# Side-chain substitutions in a nanobody designed against a bacterial SCP2 domain-containing protein

The target is a bacterial SCP2 domain-containing protein.

Target sequence: MSTFPSLDYVQALRAHCNSLEPFNKATEWADVNLVLTFGEKRFWLKVYRGQIIDVMEYLPMSNAFGYRVVVSGQEDAWRDLMSGTKSWALLSTGRITIDGDLLEANRIHEALCLLVESLADVPEEK

Starting nanobody, numbered sequentially along the chain: QVQLVESGGGLVQAGGSLRLSCAASGSISSFLVTGWYRQAPGKQRELVAAIASDGDIEYADSVKGRFTLSRDNAKNTVYLQMNSLKPEDTAVYYCNVYRFRNYWGQGTQVTVSS

Structure prediction before any mutation:
């Protein structure tokens, strides 16, 4: 069951991203951690050598793991994406944002765009 | 730092045409989104037209069929061809580019008289 926003949904998102050749290529030399935020829910993702190799719910008081990049949006922005709103429109209007270490974000820019875009391809299941 | 310089605004009669240009100080092909917004007095800034790096183009419903967005990557310039202008198109038009952040030009006034 992959209900948005849940760890199971993020595992499905991870599997989808890992299946994309452009994602594998854009991250082939990556060693970077990021936080993906769906409103109040936060998830930590480890990106290493072509794949997202780990995901977990991010709990700031409990997590010692570092990250360099944050991808954020309110739940309604992400649901609009899943309903057909273009990812680039959500990014450029600030409804979804990419922040943090912009040098690191720039190195994997295509992968971050693919990650955001992929929510349109990973349906919520109940 | 990105600098955007707009030109082509002015006064025109209803039914007329204008072509806006925006020259960027860096490569426009490096931005995820490039486009134009406008703001009429007392109103919020609104999207007019935008083009994504993959060539996907979006127009506001109020301008579809009348305005055409294009870009010339070699000249680092984006254009807005505005045809069949109406008094309702009167606004300050802002060039915009996006990559992680939005960057804006100073704006150019377009005034359409009846």
């Amino acid at each position: 069951m992959s209900t948005f926003p849940s760890l199971d949904y993020v595992q499905a998102l991870r599997a989808h991203c890992n299946s994309l050749e452009p994602f594998n290529k854009a991250t082939e030399w990556a060693d970077v951690n990021l936080v993906l935020t769906f409103g109040e829910k936060r998830f930590w993702l480890k990106v290493y050598r072509g794949q997202i190799i780990d995901v977990m719910e991010y709990l700031p008081m409990s997590n010692a793991f570092g990250y360099r990049v944050v991808v954020s949006g309110q739940e309604d922005a992400w649901r609009d994406l899943m309903s057909g709103t273009k990812s680039w429109a959500l990014l450029s209007t600030g409804r979804i944002t990419i922040d943090g270490d912009l040098l690191e974000a720039n190195r994997i820019h295509e992968a971050l765009c693919l990650l955001v875009e992929s929510l349109a391809d990973v349906p919520e299941e109940k | 730092q990105v600098q955007l310089v707009e030109s082509g605004g002015g006064l025109v009669q209803a039914g007329g045409s204008l072509r806006l240009s925006c020259a960027a100080s860096g490569s426009i092909s490096s931005f995820l989104v490039t486009g134009w917004y406008r703001q009429a007095p007392g109103k919020q800034r609104e999207l007019v037209a935008a083009i994504a790096s993959d060539g996907d183009i979006e127009y506001a419903d109020s301008v579809k069929g009348r305005f055409t967005l294009s870009r010339d990557n070699a000249k680092n310039t984006v254009y807005l061809q505005m045809n069949s202008l109406k008094p309702e198109d009167t606004a300050v038009y802002y060039c915009n580019v996006y990559r992680f952040r939005n960057y804006w030009g100073q704006g150019t006034q377009v005034t359409v008289s009846s």

All structures and binding effects described here are computed rather than measured, and they may be mistaken.

## 1. Y98→V and F100→L

Both substitutions fall in the binder's CDR3. Y98 lies against target L91 and S92 and hydrogen-bonds to the L91 backbone, while F100 rests among target I98, L102, A105, N106 and H109. The pair is expected to weaken binding greatly, so the starting design remains the parent. The variant has no reliable placement on the target, perhaps because smaller aliphatic side chains cannot cover the same surface as the rings.

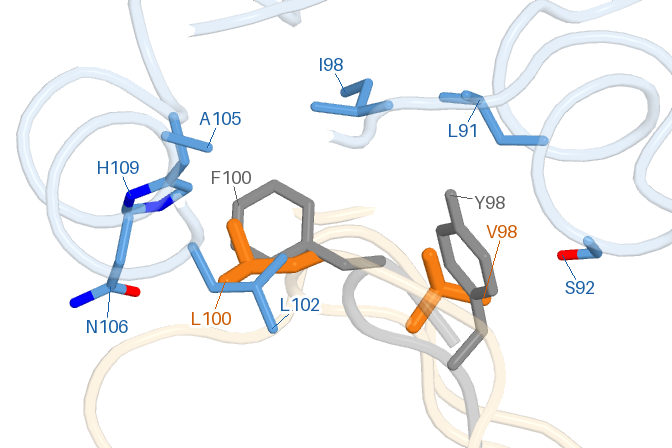
F100→L and Y98→V near target L91, S92, I98 and H109, with old side chains gray, new ones orange and target residues blue. The close-ups each come from a single predicted structure, whose polar contacts are dashed; a bond that most other predictions lack is treated as absent in the text.

## 2. L32→P and D56→Q

The binder's L32, in CDR1, touches target W88, L91 and C113. Its D56, in CDR2, forms a salt bridge with target K86 and both contacts and hydrogen-bonds to W88. The modeled complex suggests that these substitutions loosen binding severely, and the parent is kept. No dependable arrangement emerges. Proline may distort CDR1, and neutral glutamine cannot maintain a salt bridge.

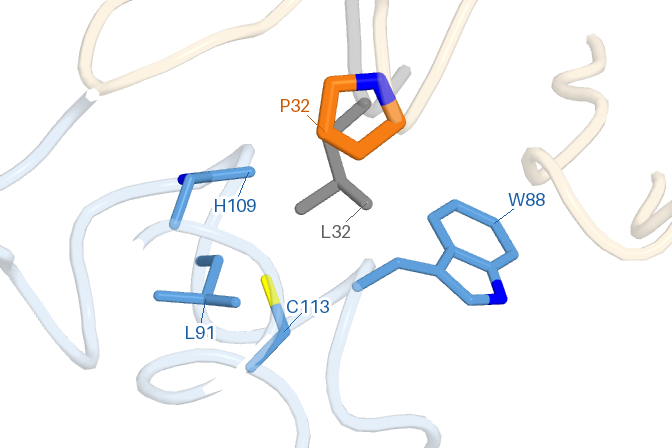
L32→P beside target W88, L91, H109 and C113.

## 3. S29→A and T34→L

Neither of these CDR1 residues makes lasting contact with the target. The binder bearing both substitutions is predicted to hold about as well as the parent, which stays in place. The new side chains also remain clear of the target, which probably explains the tolerance.

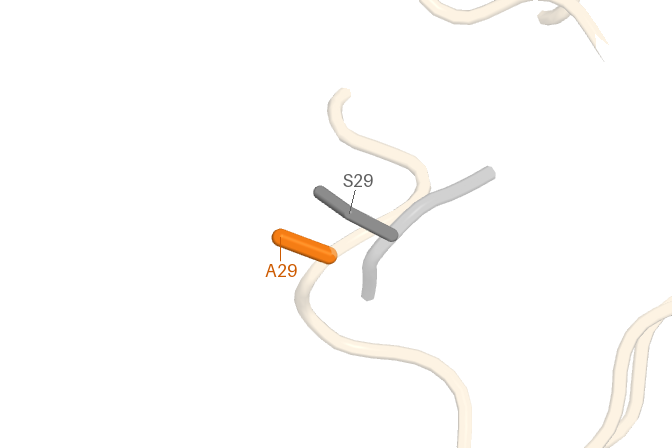
S29→A, with no target residue near enough to be drawn.

## 4. Y98→R and N102→K

The binder's Y98 covers target L91 and S92, and its N102, also in CDR3, hydrogen-bonds to the S92 backbone. When the pair is modeled, the complex is strongly destabilized, and the parent stands. The binding geometry becomes uncertain. Long, positively charged side chains may be poorly suited to a helical surface met by a ring and a short amide.

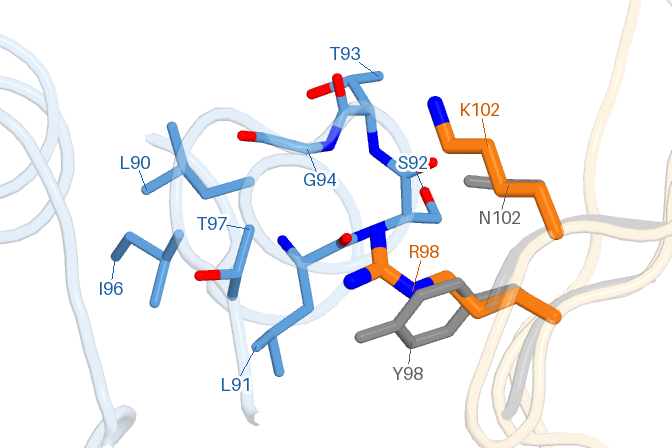
Y98→R and N102→K, laid onto the parent's pose, near target L91, S92 and T93.

## 5. Y98→F and R99→L

This step removes the hydroxyl from the binder's Y98, its link to the target L91 backbone. It also replaces neighboring R99, which hydrogen-bonds to target N106 and H109 and leans on the histidine. In summary, the prediction is a setback, and neither substitution is kept. The variant cannot be placed with confidence. Both new side chains lack hydrogen-bonding groups, and either loss could matter.

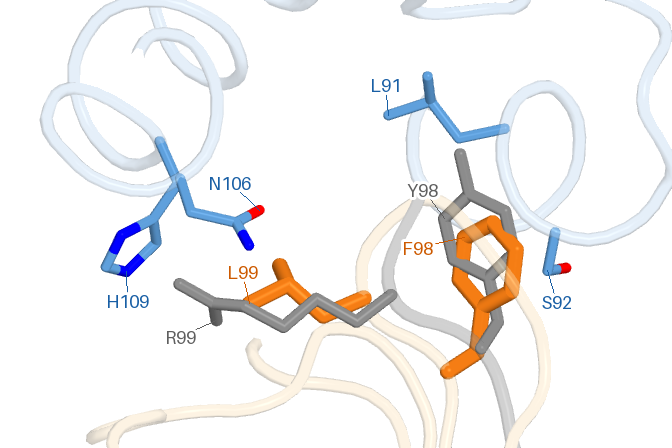
Y98→F and R99→L near target L91, S92, N106 and H109.

## 6. S29→A and E58→L

The binder's S29 lies off the interface, whereas E58, in CDR2, sits against target W88. These substitutions are expected to improve binding, and the variant becomes the parent.

L58 keeps the W88 contact and A29 still makes no steady contact. Leucine is the likelier contributor, since a moderately sized nonpolar side chain should suit an indole ring better than a carboxylate, although it is not tested alone. Binder Y98 loses its hydrogen bond to target L91, so that bond appears dispensable.

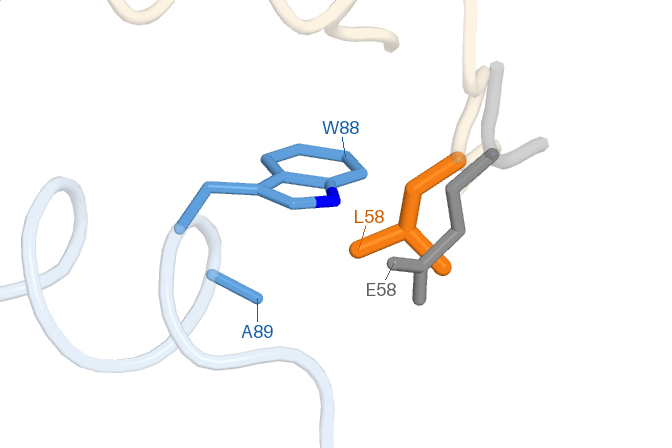
E58→L beside target W88 and A89.

## 7. Y98→K and F100→I

In the new parent, Y98 still rests on target L91 and S92, and F100 occupies the patch between target I98 and H109. The modeled complex suggests much looser binding with these substitutions, which are discarded. No convincing binding mode is found. Lysine brings charge beside a leucine, and branched isoleucine may fit the patch less well than a flat ring.

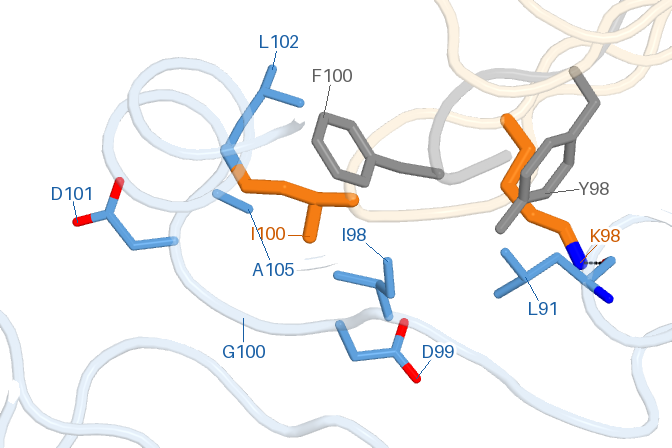
F100→I and Y98→K near target L91, I98, L102 and A105.

## 8. D56→V and R99→L

The binder's D56 engages target K86 and W88, and its R99 engages target N106 and H109. The binder bearing both substitutions is predicted to hold far less well than the parent, which is retained. Its position on the target is unresolved, plausibly because hydrocarbon side chains replace neither the salt bridge nor the hydrogen bonds.

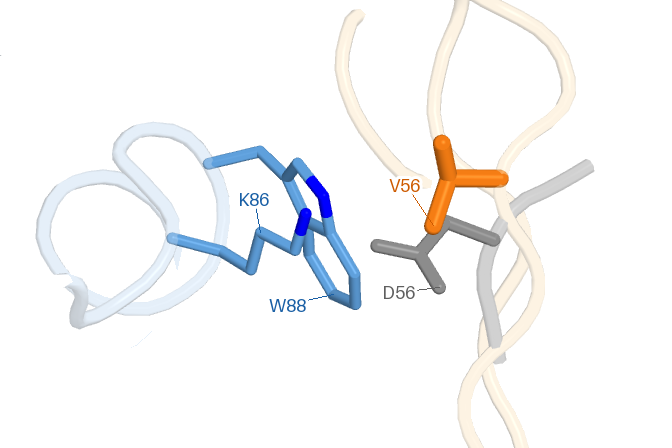
D56→V beside target K86 and W88.

## 9. D56→Y and Y98→W

Larger aromatics replace the binder's D56, which pairs with target K86, and Y98, which lies over target L91 and S92. In modeling, the complex is greatly destabilized, and the parent is unchanged. No trustworthy structure results. Tyrosine forfeits the negative charge, while tryptophan may be too bulky for position 98.

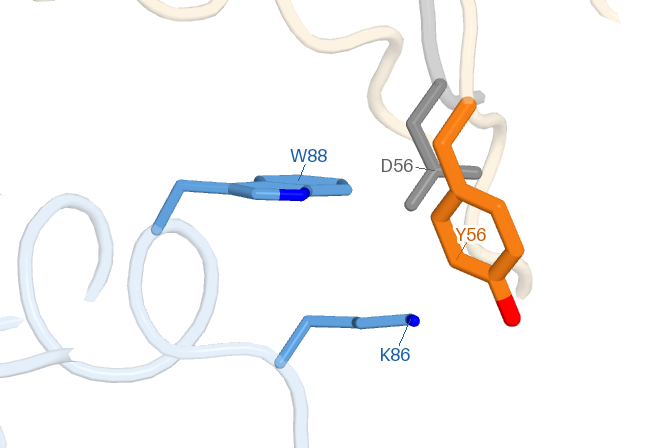
D56→Y beside target K86 and W88.

## 10. Y98→I and F100→I

Isoleucine replaces the CDR3 rings that meet target L91 and S92 and the patch around target L102. The predicted result is a major setback, and the parent stays. The variant finds no well-defined orientation. As in step 1, hydrophobicity alone seems insufficient, pointing to a need for the right shape at one or both positions.

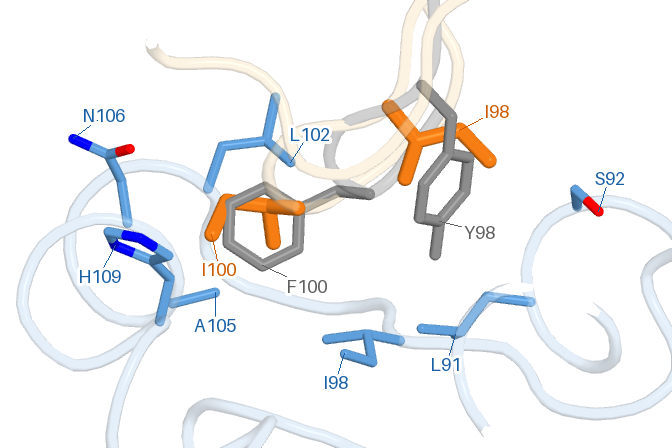
F100→I and Y98→I near target L91, S92, I98, L102 and H109.

## 11. L32→D and R101→Q

The binder's L32 now touches target W88 and C113. R101, in CDR3, began with a salt bridge to target D99 and a hydrogen bond to the target I98 backbone, but in this parent it only grazes target D99 and L102. The pair is expected to improve binding greatly, and the variant becomes the parent.

D32 hydrogen-bonds to target H109, Q101 settles against target L102, and binder D56 gains close contact with target K86. A short carboxylate may be well placed to meet the histidine, while glutamine seems to sacrifice little that arginine was providing. The credit cannot be divided between them.

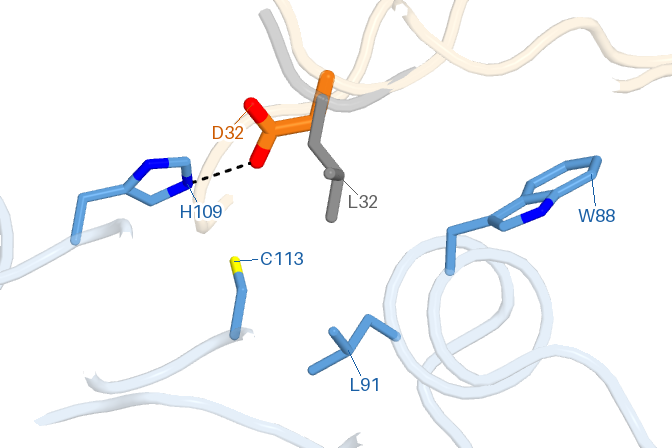
L32→D beside target W88, L91, H109 and C113.

## 12. D32→E and Y98→R

This step lengthens the binder's D32, partner of target H109, and replaces the Y98 ring over target L91 and S92. The modeled complex suggests far weaker binding, so the parent is kept. The geometry is too uncertain to assign contacts. Glutamate might overreach the histidine, but Y98→R also features in step 4 and could account for the loss alone.

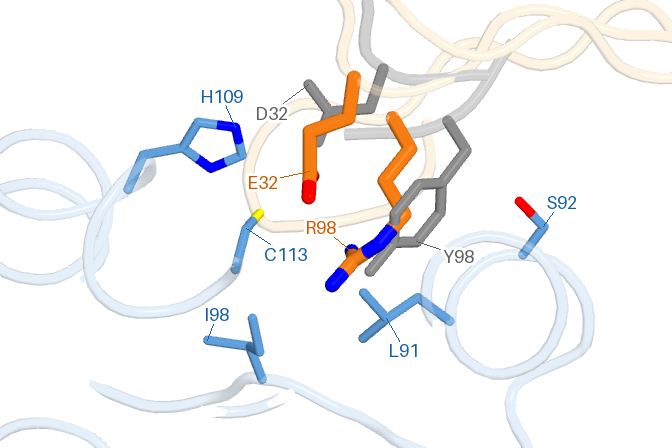
Y98→R and D32→E near target L91, S92, H109 and C113.

## 13. A50→S and Y98→R

The binder's A50, in CDR2, touches target W88, and Y98 contacts the same helical stretch at L91 and S92. The binder bearing these substitutions is predicted to hold much more weakly, and it is set aside. It lacks a credible placement. A hydroxyl may be unwelcome against the indole, although the recurring arginine prevents a separate judgment of serine.

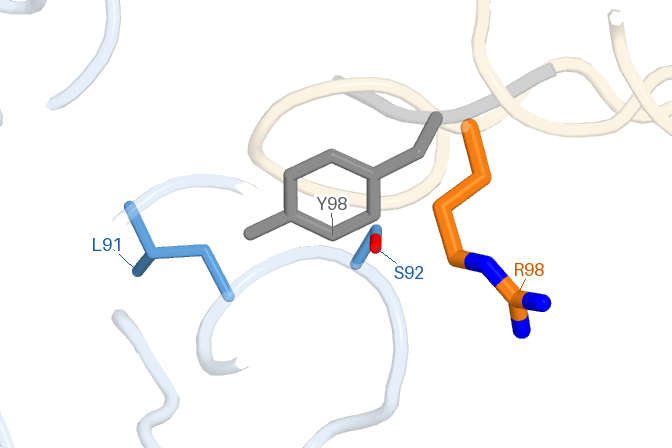
Y98→R beside target L91 and S92.

## 14. V33→I and F100→Y

Both substitutions add a little bulk, at V33 in CDR1, against target W88 and S92, and at F100, among target I98, L102, A105, N106 and H109. When they are modeled, the complex is sharply destabilized, and the parent stands. No arrangement is well supported. One or both sites may be too snug for an extra methyl or hydroxyl group.

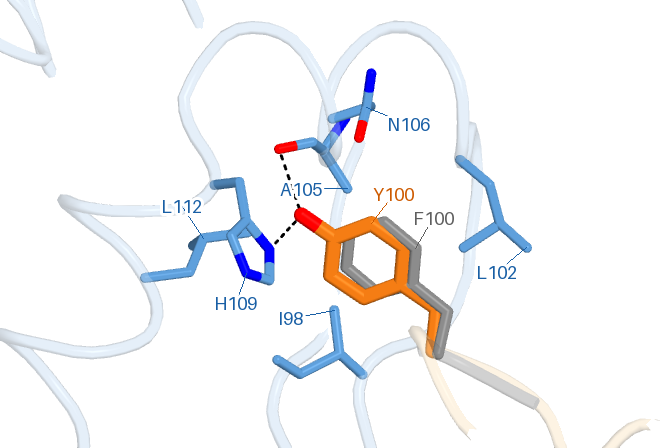
F100→Y among target I98, L102, A105, N106, H109 and L112.

## 15. D32→Y and L58→F

Rings replace the binder's D32, which hydrogen-bonds to target H109, and L58, which contacts target W88. Overall, the prediction is a large setback, and neither is carried forward.

Y32 lies against target W88, L91 and C113 and hydrogen-bonds to E117, while F58 still meets W88. However, position 32 loses its H109 bond, and binder D56 loses its close packing against target K86. These losses may outweigh the new contacts, although the contacts alone do not explain so large a decline.

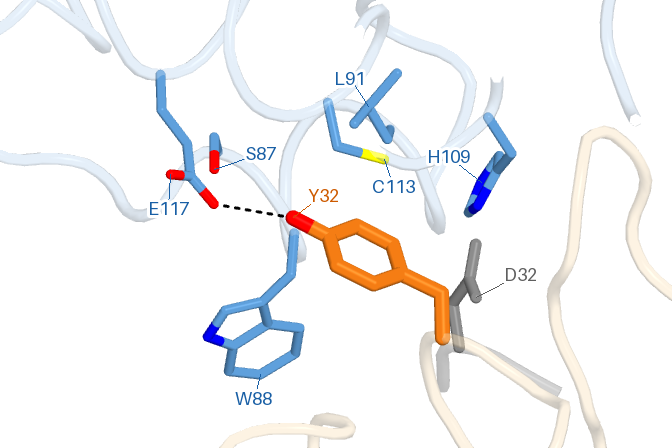
D32→Y near target W88, L91, H109, C113 and E117.

## 16. V33→I and N102→H

The binder's V33 touches target W88 and S92, and its N102 hydrogen-bonds to the S92 backbone. The pair is expected to weaken binding greatly, and the parent is retained. The variant has no dependable fit. Isoleucine may crowd the helix, as suspected in step 14, or histidine may be unable to reproduce the amide's bond.

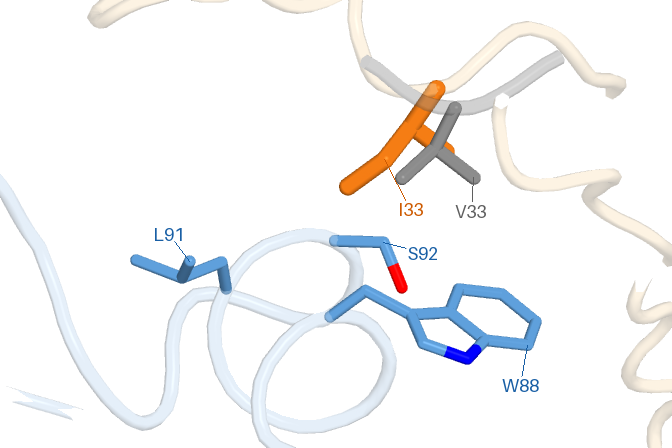
V33→I beside target W88, L91 and S92.

## What the predictions favor

The best design comes from step 11 and carries S29→A, L32→D, E58→L and R101→Q. Its modeled interface is well defined, and it is predicted to bind far better than the starting nanobody.

Final sequence: QVQLVESGGGLVQAGGSLRLSCAASGSIASFDVTGWYRQAPGKQRELVAAIASDGDILYADSVKGRFTLSRDNAKNTVYLQMNSLKPEDTAVYYCNVYRFQNYWGQGTQVTVSS

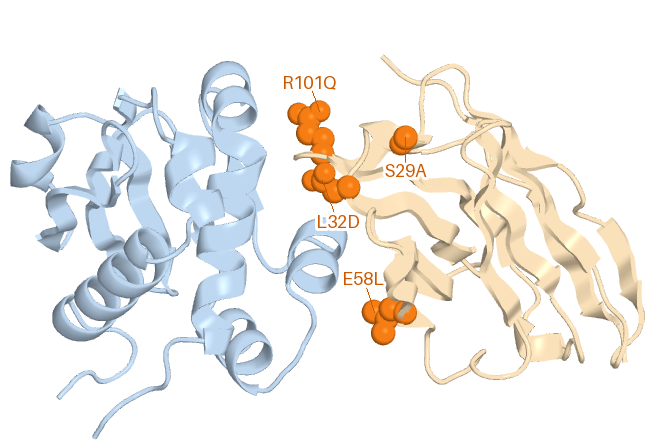
The final complex, with the target pale blue, the binder pale orange and the side chains that differ from the start shown as orange spheres.

Around target W88, the predictions favor small to medium nonpolar side chains, supplied by binder V33, A50, A52 and L58. They also favor binder Y98 over target L91 and S92, and binder F100 in the patch formed by target I98, L102, A105, N106 and H109.

Polar partners complete the modeled interface. Binder D56 pairs with target K86, D32 with H109, R99 with N106 and H109, and N102 with the S92 backbone, while neutral Q101 rests on target L102.

The predictions argue against replacing either CDR3 ring, removing the charge at binder position 56, making position 99 nonpolar, or adding bulk at positions 32, 33 and 58. Because every substitution is tested in a pair, these cautions are firmest for the combinations tried and remain inferences for any single residue.